# Reading the interface of a minibinder for a TnsA-like endonuclease subunit

The starting design is a 65-residue minibinder that lays its first strand alongside a strand of the target and rests hydrophobic side chains on a neighboring helix. The target is a TnsA-like heteromeric transposase endonuclease subunit, possibly just one domain of it. Every structure and outcome here is computed, and none comes from an experiment.

Target: MHYGFGAMRTQVMLLDFDRSVTALACSPVELVWQGRGGRRVGHVPHLLARLSDGSAALVDCAGRGGVSRRLAGRARVMEAAAATVGWHYRIAGPPDPVLAANVRWLASFRHPRHAAGADTDAVAACFERPRPLVEAVREVGDPLAAWPAVFNALWSGVLRADLGRPLHEQTVARVAGAGER

Starting binder: MIDFKDGSEYIIIRFLSDVPIDLNDKIIYVDDYVIIIFFDKNGEVAEIVITPEDRAEEIIEKRKR

Predicted starting complex, target first:
């Protein structure tokens, strides 16, 4: 059995950041079936993710070495069982390291107290149009309060930015789901 | 289609989490229950049984007839 503690921890962080994920459980179920020679085989997928559309997914996390032959063989059983109960199954490979680094940085600001120096509505108003983070911070006035609030807004999904590139003060962000007509 | 070349005809799902899981519009609190999925010779689902875990062996043995 191959999965690194770090690989699963990173996937949990990314799913916690994913606004479409409404619930997450580690080691959610054990699937048991009969393998070669009639021997019982068990497998515990790493995660169950509940999605905002009401669906769910079982997720196994593959490490740097990729999907082992053992896991690949078991994936067919996982897929069939998931489908039967209305779930999806997937094997998650290593995430993009830039995305993971950005999300890890934003996770440091996930607690609502980081937005205490600024109103969430006020932060959103600064980004009605796409603009660099630093411009909004300068408008709010106090950088010591503004930066944590902007990062909290990125963590919570109030703001969107391209997390496929390293975050920096010139990163362009915009309020998510702005009611443009 | 599942290919169970080694003769397996069922999968047991044992719930290990306290998180409520919605199955077919019913919320199941999963303590001590399992889901048994039985497959026919073509690998298609033949039957789904939700039962207390301590009855799972009995149900599987009856089906082997």
């Amino acid at each position: 059995m191959h999965y690194g503690f770090g690989a699963m921890r990173t996937q949990v962080m990314l799913l916690d950041f994913d606004r479409s994920v409404t619930a997450l459980a580690c080691s959610p179920v054990e699937l048991v079936w009969q393998g070669r020679g009639g021997r019982r085989v068990g497998h515990v997928p790493h995660l169950l993710a509940r999605l905002s559309d009401g669906s769910a997914a079982l997720v196994d996390c593959a490490g740097r070495g990729g999907v082992s032959r053992r896991l690949a063989g078991r994936a067919r059983v996982m897929e069939a069982a998931a489908a039967t109960v209305g779930w999806h199954y997937r094997i998650a490979g290593p995430p993009d390291p830039v995305l993971a680094a950005n999300v890890r940085w934003l996770a440091s600001f996930r607690h609502p107290r980081h937005a205490a120096g600024a109103d969430t509505d006020a932060v959103a108003a600064c980004f009605e149009r796409p603009r660099p983070l630093v411009e909004a911070v300068r408008e709010v006035g106090d950088p010591l309060a503004a930066w944590p609030a902007v990062f909290n807004a990125l963590w919570s999904g109030v703001l969107r930015a391209d997390l496929g590139r390293p975050l920096h003060e010139q990163t362009v962000a915009r309020v998510a789901g702005a009611g443009e007509r | 289609m599942i290919d169970f070349k080694d003769g397996s005809e069922y999968i047991i799902i044992r719930f290990l989490s306290d998180v409520p899981i919605d199955l077919n519009d019913k919320i199941i609190y999963v303590d001590d229950y399992v889901i048994i999925i039985f497959f026919d010779k073509n690998g298609e689902v033949a039957e789904i049984v939700i039962t207390p875990e301590d009855r799972a062996e009995e149900i599987i043995e009856k089906r082997k007839r």

Binder I12, R14 and L16 form backbone hydrogen bonds with target V32, E30 and P28, respectively. Binder I11 and I13 lie against target L31, while I37, V45 and I48 meet the target helix at T84. Mutations always refer to the binder, and each variant is built on and compared with the incumbent, the best design so far.

## I11E and I13V

In the first strand, I11 contacts target L31, V77 and A81, and I13 contacts target V29 and L31. What follows from adding a charge at one and shortening the other?

Prediction: The modelled interaction gets weaker, and the incumbent stays. No reliable pose emerges. Glutamate probably suits this hydrophobic patch poorly, though the smaller valine may also contribute.

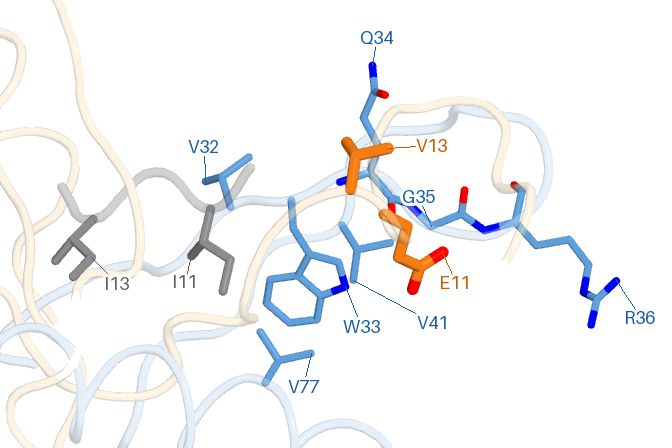
I11E and I13V, laid onto the earlier pose near target V32, W33 and V77, with old side chains gray, new ones orange and target residues blue. In every panel, a dashed line is a polar contact in that particular model; only those that persist from model to model count as bonds in the text.

## I2V and V45P

Loop residues I2 and V45 rest on target A80 and T84, respectively. How do valine and proline fare there?

Prediction: Predicted affinity is higher, and both mutations carry forward. V2 still meets target A80, while P45 has no lasting contact. The pose shifts: binder I13 reaches target V85, V19 reaches P28 and P20 reaches A23, as I11 leaves target L31 and V77. The reseating may explain the gain, but neither mutation is isolated.

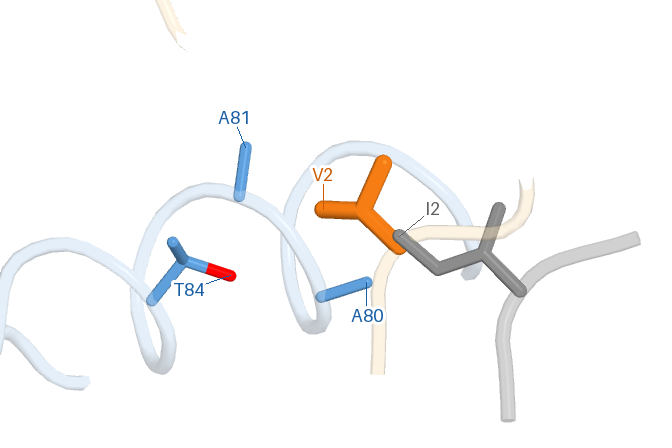
I2V near target A80, A81 and T84, with the old binder laid onto the new pose.

## S8E and I12H

Loop residue S8 hydrogen-bonds to the backbone of target Q34, and strand residue I12 pairs with target V32. What do glutamate and histidine do?

Prediction: The pair is computed to be strongly unfavorable and is dropped. The variant cannot be placed with confidence. Histidine favors strands less than isoleucine does and may loosen the pairing, but glutamate could share responsibility.

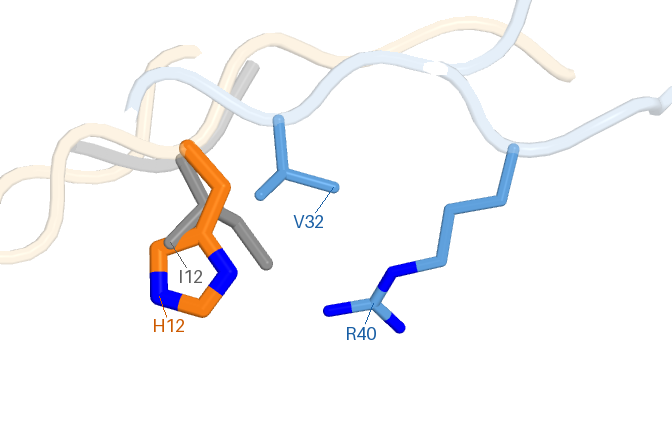
I12H beside target V32 and R40.

## M1L, S8I, D25H and R63Y

M1 grazes target A80, and S8 bonds to the backbone of target Q34. Loop residue D25 and helix residue R63 have no persistent target contact. What is the combined effect?

Prediction: Predicted affinity is about the same, so the incumbent remains. L1 settles on target T84, I8 only brushes the target, and H25 and Y63 stay clear. Binder Y10 and I11 gain contacts while L16 and V19 lose some, so the changes may cancel.

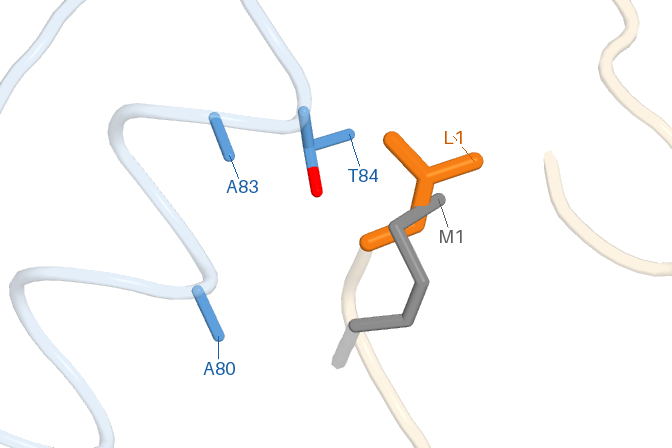
M1L near target A80, A83 and T84.

## I11V and I21V

Strand residue I11 now only skims target V32, W33, V77 and A81, while loop residue I21 sits against target L48 and W87. What happens when each loses a carbon?

Prediction: The trimming is expected to help, and this variant becomes the incumbent. V21 keeps the same partners, and V11 still touches lightly. Valine may fit more easily while preserving branched, hydrophobic character, but the contacts reveal no clear cause.

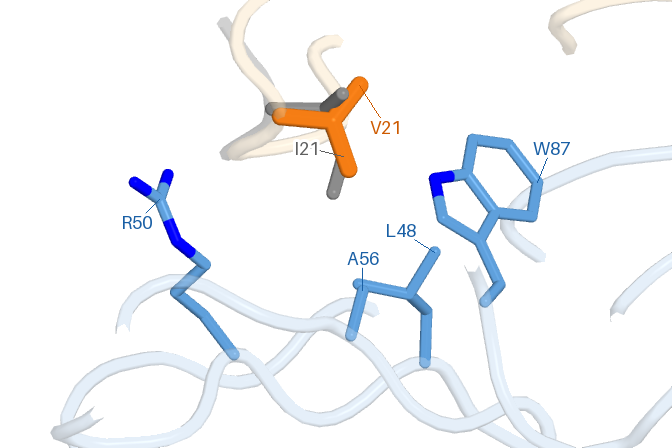
I21V among target L48, R50, A56 and W87.

## Y10E and K26E

In the loops, Y10 lies against target Q34, and K26 has no regular partner. How does glutamate at both positions fare?

Prediction: The modelled interaction gets stronger, and both glutamates are kept. E10 just brushes target V32 and W33, E26 makes no stable contact, and binder M1 leaves target T84. Added negative charge might complement the target's arginines, but no new salt bridge supports that inference.

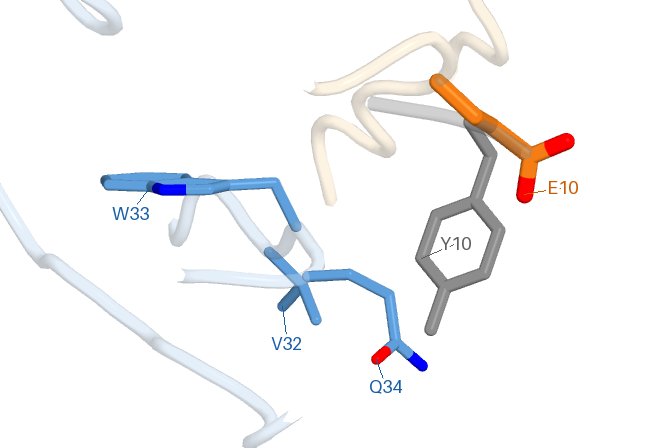
Y10E beside target V32, W33 and Q34.

## I12W and I50F

I12 pairs with target V32, while I50, in the fourth strand, nestles against target A81, T84 and V85. What do aromatic replacements bring?

Prediction: Predicted affinity is much lower, and the incumbent stands. W12 retains the backbone bond, but F50 loses its hold on the helix. The pose moves, bringing binder I37 onto target A81 and T84 and pulling F4 off A81. Phenylalanine may fit the helix poorly, although tryptophan's role is unresolved.

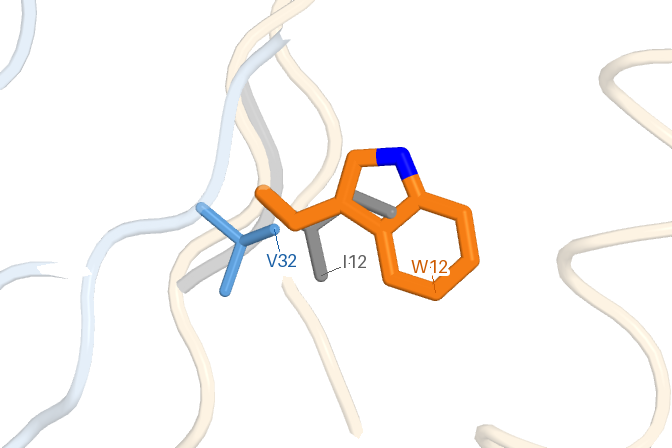
I12W beside target V32.

## P20R and D22I

Loop residue P20 contacts target A23, L48 and R50, also bonding to R50 through its backbone. D22 forms a salt bridge with that arginine. What if they become arginine and isoleucine?

Prediction: These mutations are expected to hurt greatly and are discarded. In a shifted pose, R20 keeps only the backbone bond, and I22 meets target G54. The likely costs are proline's packing and the salt bridge, with a positive charge now placed near target R50.

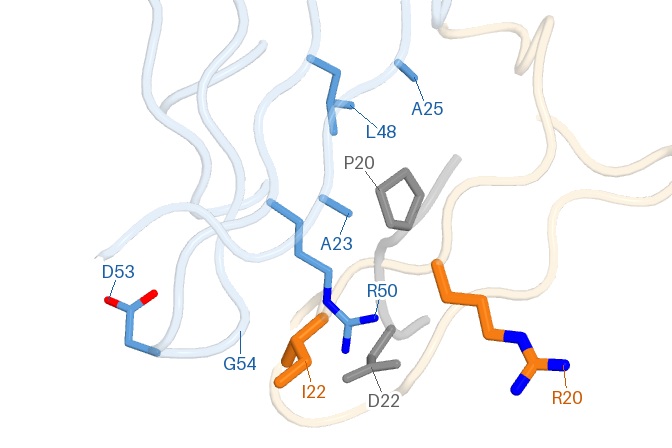
P20R and D22I near target A23, L48, R50 and G54.

## D6R, V11I, L16R and D22F

D6 grazes target W33 through G35 and V77, and V11 now rests on target L31 and A81. L16 bonds to target P28 and covers P28, V29, E30 and V44, while D22 bridges to target R50. How does this set fare?

Prediction: The modelled interaction gets far weaker, leaving the incumbent in place. No dependable pose is found. Charging a hydrophobic anchor and removing two acids near target arginines are plausible causes, but their effects cannot be separated.

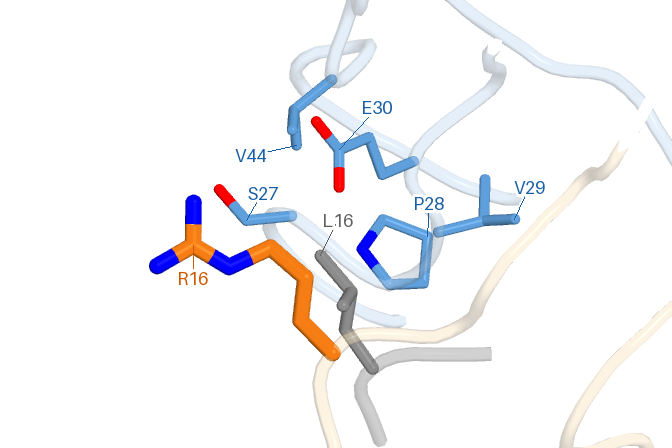
L16R beside target P28, V29, E30 and V44.

## V11L and I13W

V11 contacts target L31 and A81, and I13 contacts target V29, L31 and V85. What does more bulk on this strand do?

Prediction: The change is computed to be strongly unfavorable and is not kept. W13 extends to target L58, M78, A82 and W87, among others, and L11 trades target L31 for W33. Binder F4 and I35 lose helix contacts, though Y33 and I48 gain some. The larger side chains may disturb the fit: touching more residues need not improve a design.

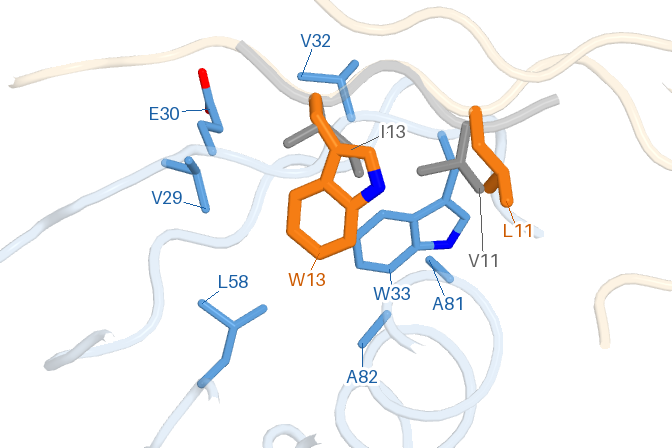
V11L and I13W among target V29, W33, L58, A81 and A82.

## D6V, S8M, D22Q and I35Y

D6 lightly touches the target around Q34, whose backbone bonds to S8. D22 pairs with target R50, and I35, in the third strand, leans on target T84. What results from replacing them together?

Prediction: Predicted affinity is far lower, so the incumbent holds. The pose is too uncertain to assign contacts. Glutamine cannot form the salt bridge, methionine lacks serine's hydroxyl, and tyrosine may crowd the helix; any of these could matter.

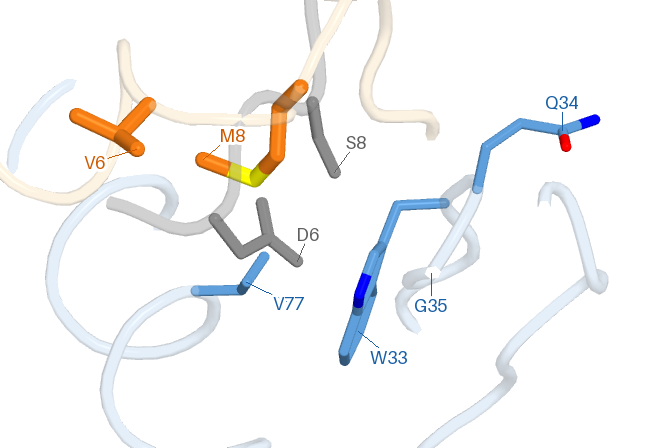
D6V and S8M, laid onto the earlier pose near target W33, Q34, G35 and V77.

## E10L and L16M

E10 skims target V32 and W33. L16 bonds to target P28 and lies across P28, V29, E30 and V44. How do leucine and methionine compare?

Prediction: The pair is expected to hurt substantially and is set aside. Both new residues keep the old partners, yet the pose shifts. Binder F4 leaves target A81 and P20 leaves A23 and L48, while I37 and F39 meet the helix. The contacts at the mutated positions do not explain the drop.

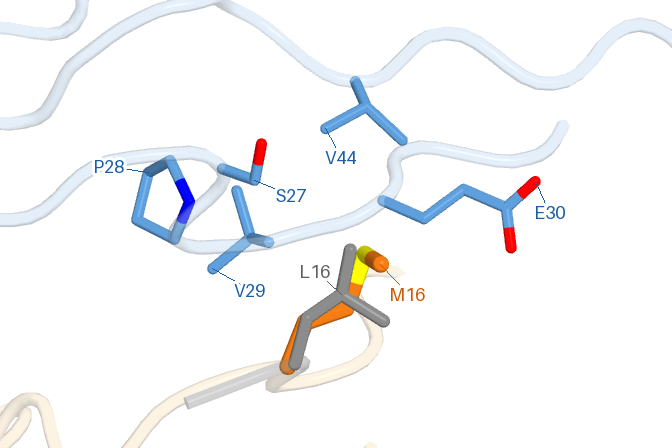
L16M beside target P28, V29, E30 and V44.

## S8I, V30L, E44R and R63Y

S8 bonds to the backbone of target Q34. Loop residues V30 and E44 and helix residue R63 have no consistent target contact. What does this combination do?

Prediction: It is computed to be favorable, and all four mutations join the incumbent. I8 packs against target W33, L30 grazes target T84, and R44 and Y63 stay clear. Binder D6 gains a salt bridge with target R36. The packing and bridge may account for the gain, but S8I and R63Y also appeared in a neutral variant, so context or the accompanying mutations seem to matter.

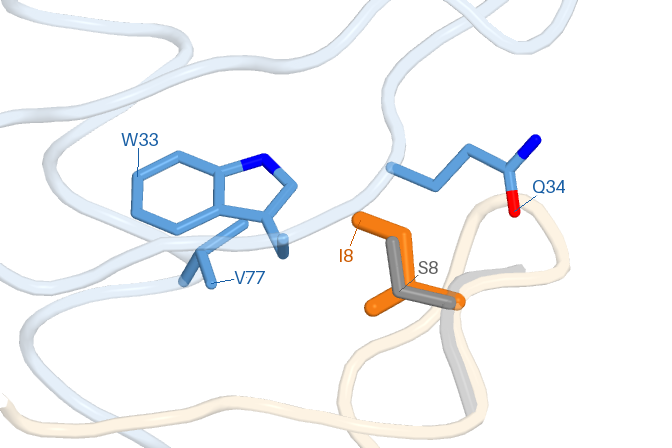
S8I near target W33, Q34 and V77.

## D6E and S17L

D6 now forms salt bridges with target R36 and R76, and loop residue S17 brushes target C26, S27 and P28. What do a longer acid and a leucine change?

Prediction: The modelled interaction gets much weaker, and neither mutation is retained. E6 only grazes the arginines, L17 makes no lasting contact, and binder V19 and P20 lose packing. The bridges may depend on aspartate's length as well as its charge, though leucine could separately unsettle its loop.

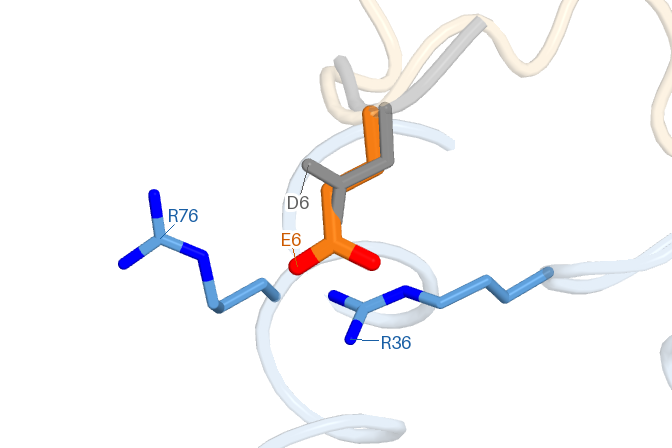
D6E near target R36 and R76.

## D6T and E10D

D6 bridges to target R36 and R76, while E10 lightly meets target V32 and W33. How do threonine and a shorter acid fare?

Prediction: Predicted affinity is sharply lower, and the incumbent is unchanged. T6 has no stable partner, and D10 touches only lightly. Binder I13 gains target W87, but F4, V11 and L16 lose contacts. Losing the salt bridges is a likely contributor.

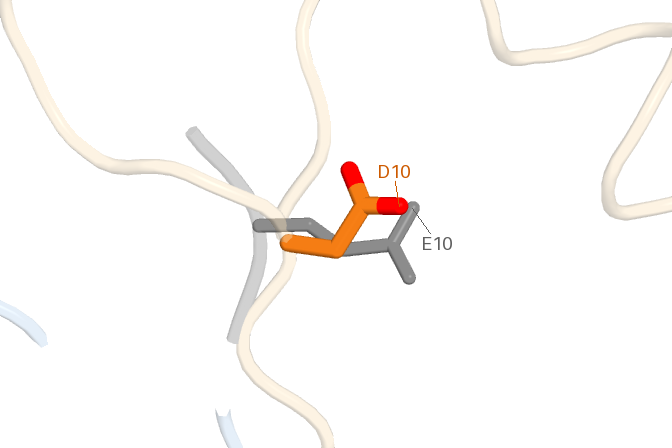
E10D, with no target residue near enough to be drawn.

## V2P, E10Y, V21L and L30V

V2 and L30 graze target T84, E10 skims target V32 and W33, and V21 rests on target L48 and W87. What happens when these loop positions change together?

Prediction: The set is computed to be strongly unfavorable and is dropped. Y10 settles on target W33 and Q34, but P2, L21 and V30 make no persistent contact. Binder F4, V11 and L16 also lose partners. Leucine's different branching may suit the site at target W87 poorly, though no mutation is isolated.

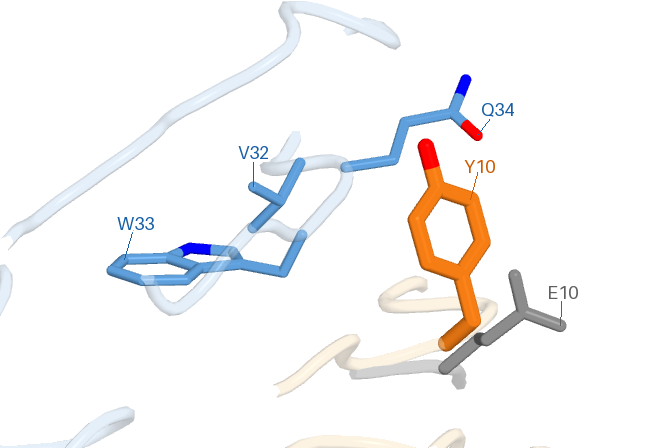
E10Y beside target V32, W33 and Q34.

## The resulting design

The overall best design carries I2V, S8I, Y10E, I11V, I21V, K26E, V30L, E44R, V45P and R63Y. Its predicted affinity is far higher than that of the starting design, and its interface is modelled with confidence.

Final binder: MVDFKDGIEEVIIRFLSDVPVDLNDEIIYLDDYVIIIFFDKNGRPAEIVITPEDRAEEIIEKYKR

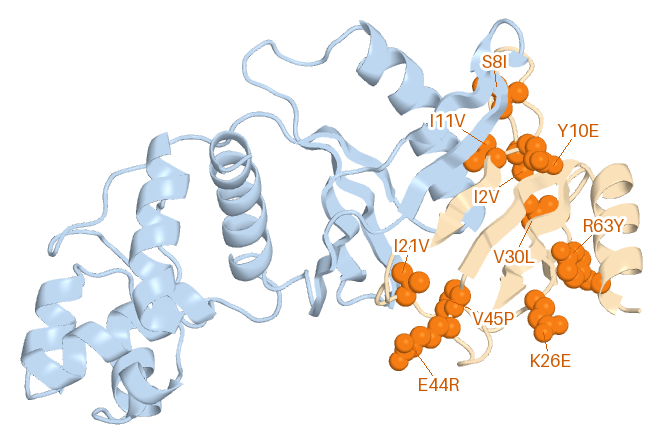
The whole final complex, with the target pale blue, the binder pale orange and side chains that differ from the start shown as orange spheres.

## What this target wants

The predictions favor backbone pairing of binder I12, R14 and L16 with target V32, E30 and P28, supported by a salt bridge from R14 to E30. Compact, branched hydrophobic residues suit positions 11 and 13 against target L31, and 35 and 50 against the helix around target T84 and V85. Binder F4 covers target A80 and A81, I8 meets target W33, and F15 meets target V29 and W87. Leucine at 16 and the compact V19, P20 and V21 extend the packing toward target V44 and L48.

At the edges, the predictions favor aspartate at 6 for target R36 and R76, and at 22 for target R50. Glutamate is preferred at 10, for unclear reasons. They disfavor replacing these acids, putting charges at 11, 16 or 20, and placing aromatic residues at 12, 13, 35 or 50. Because every variant combines mutations, each single-position preference remains an inference.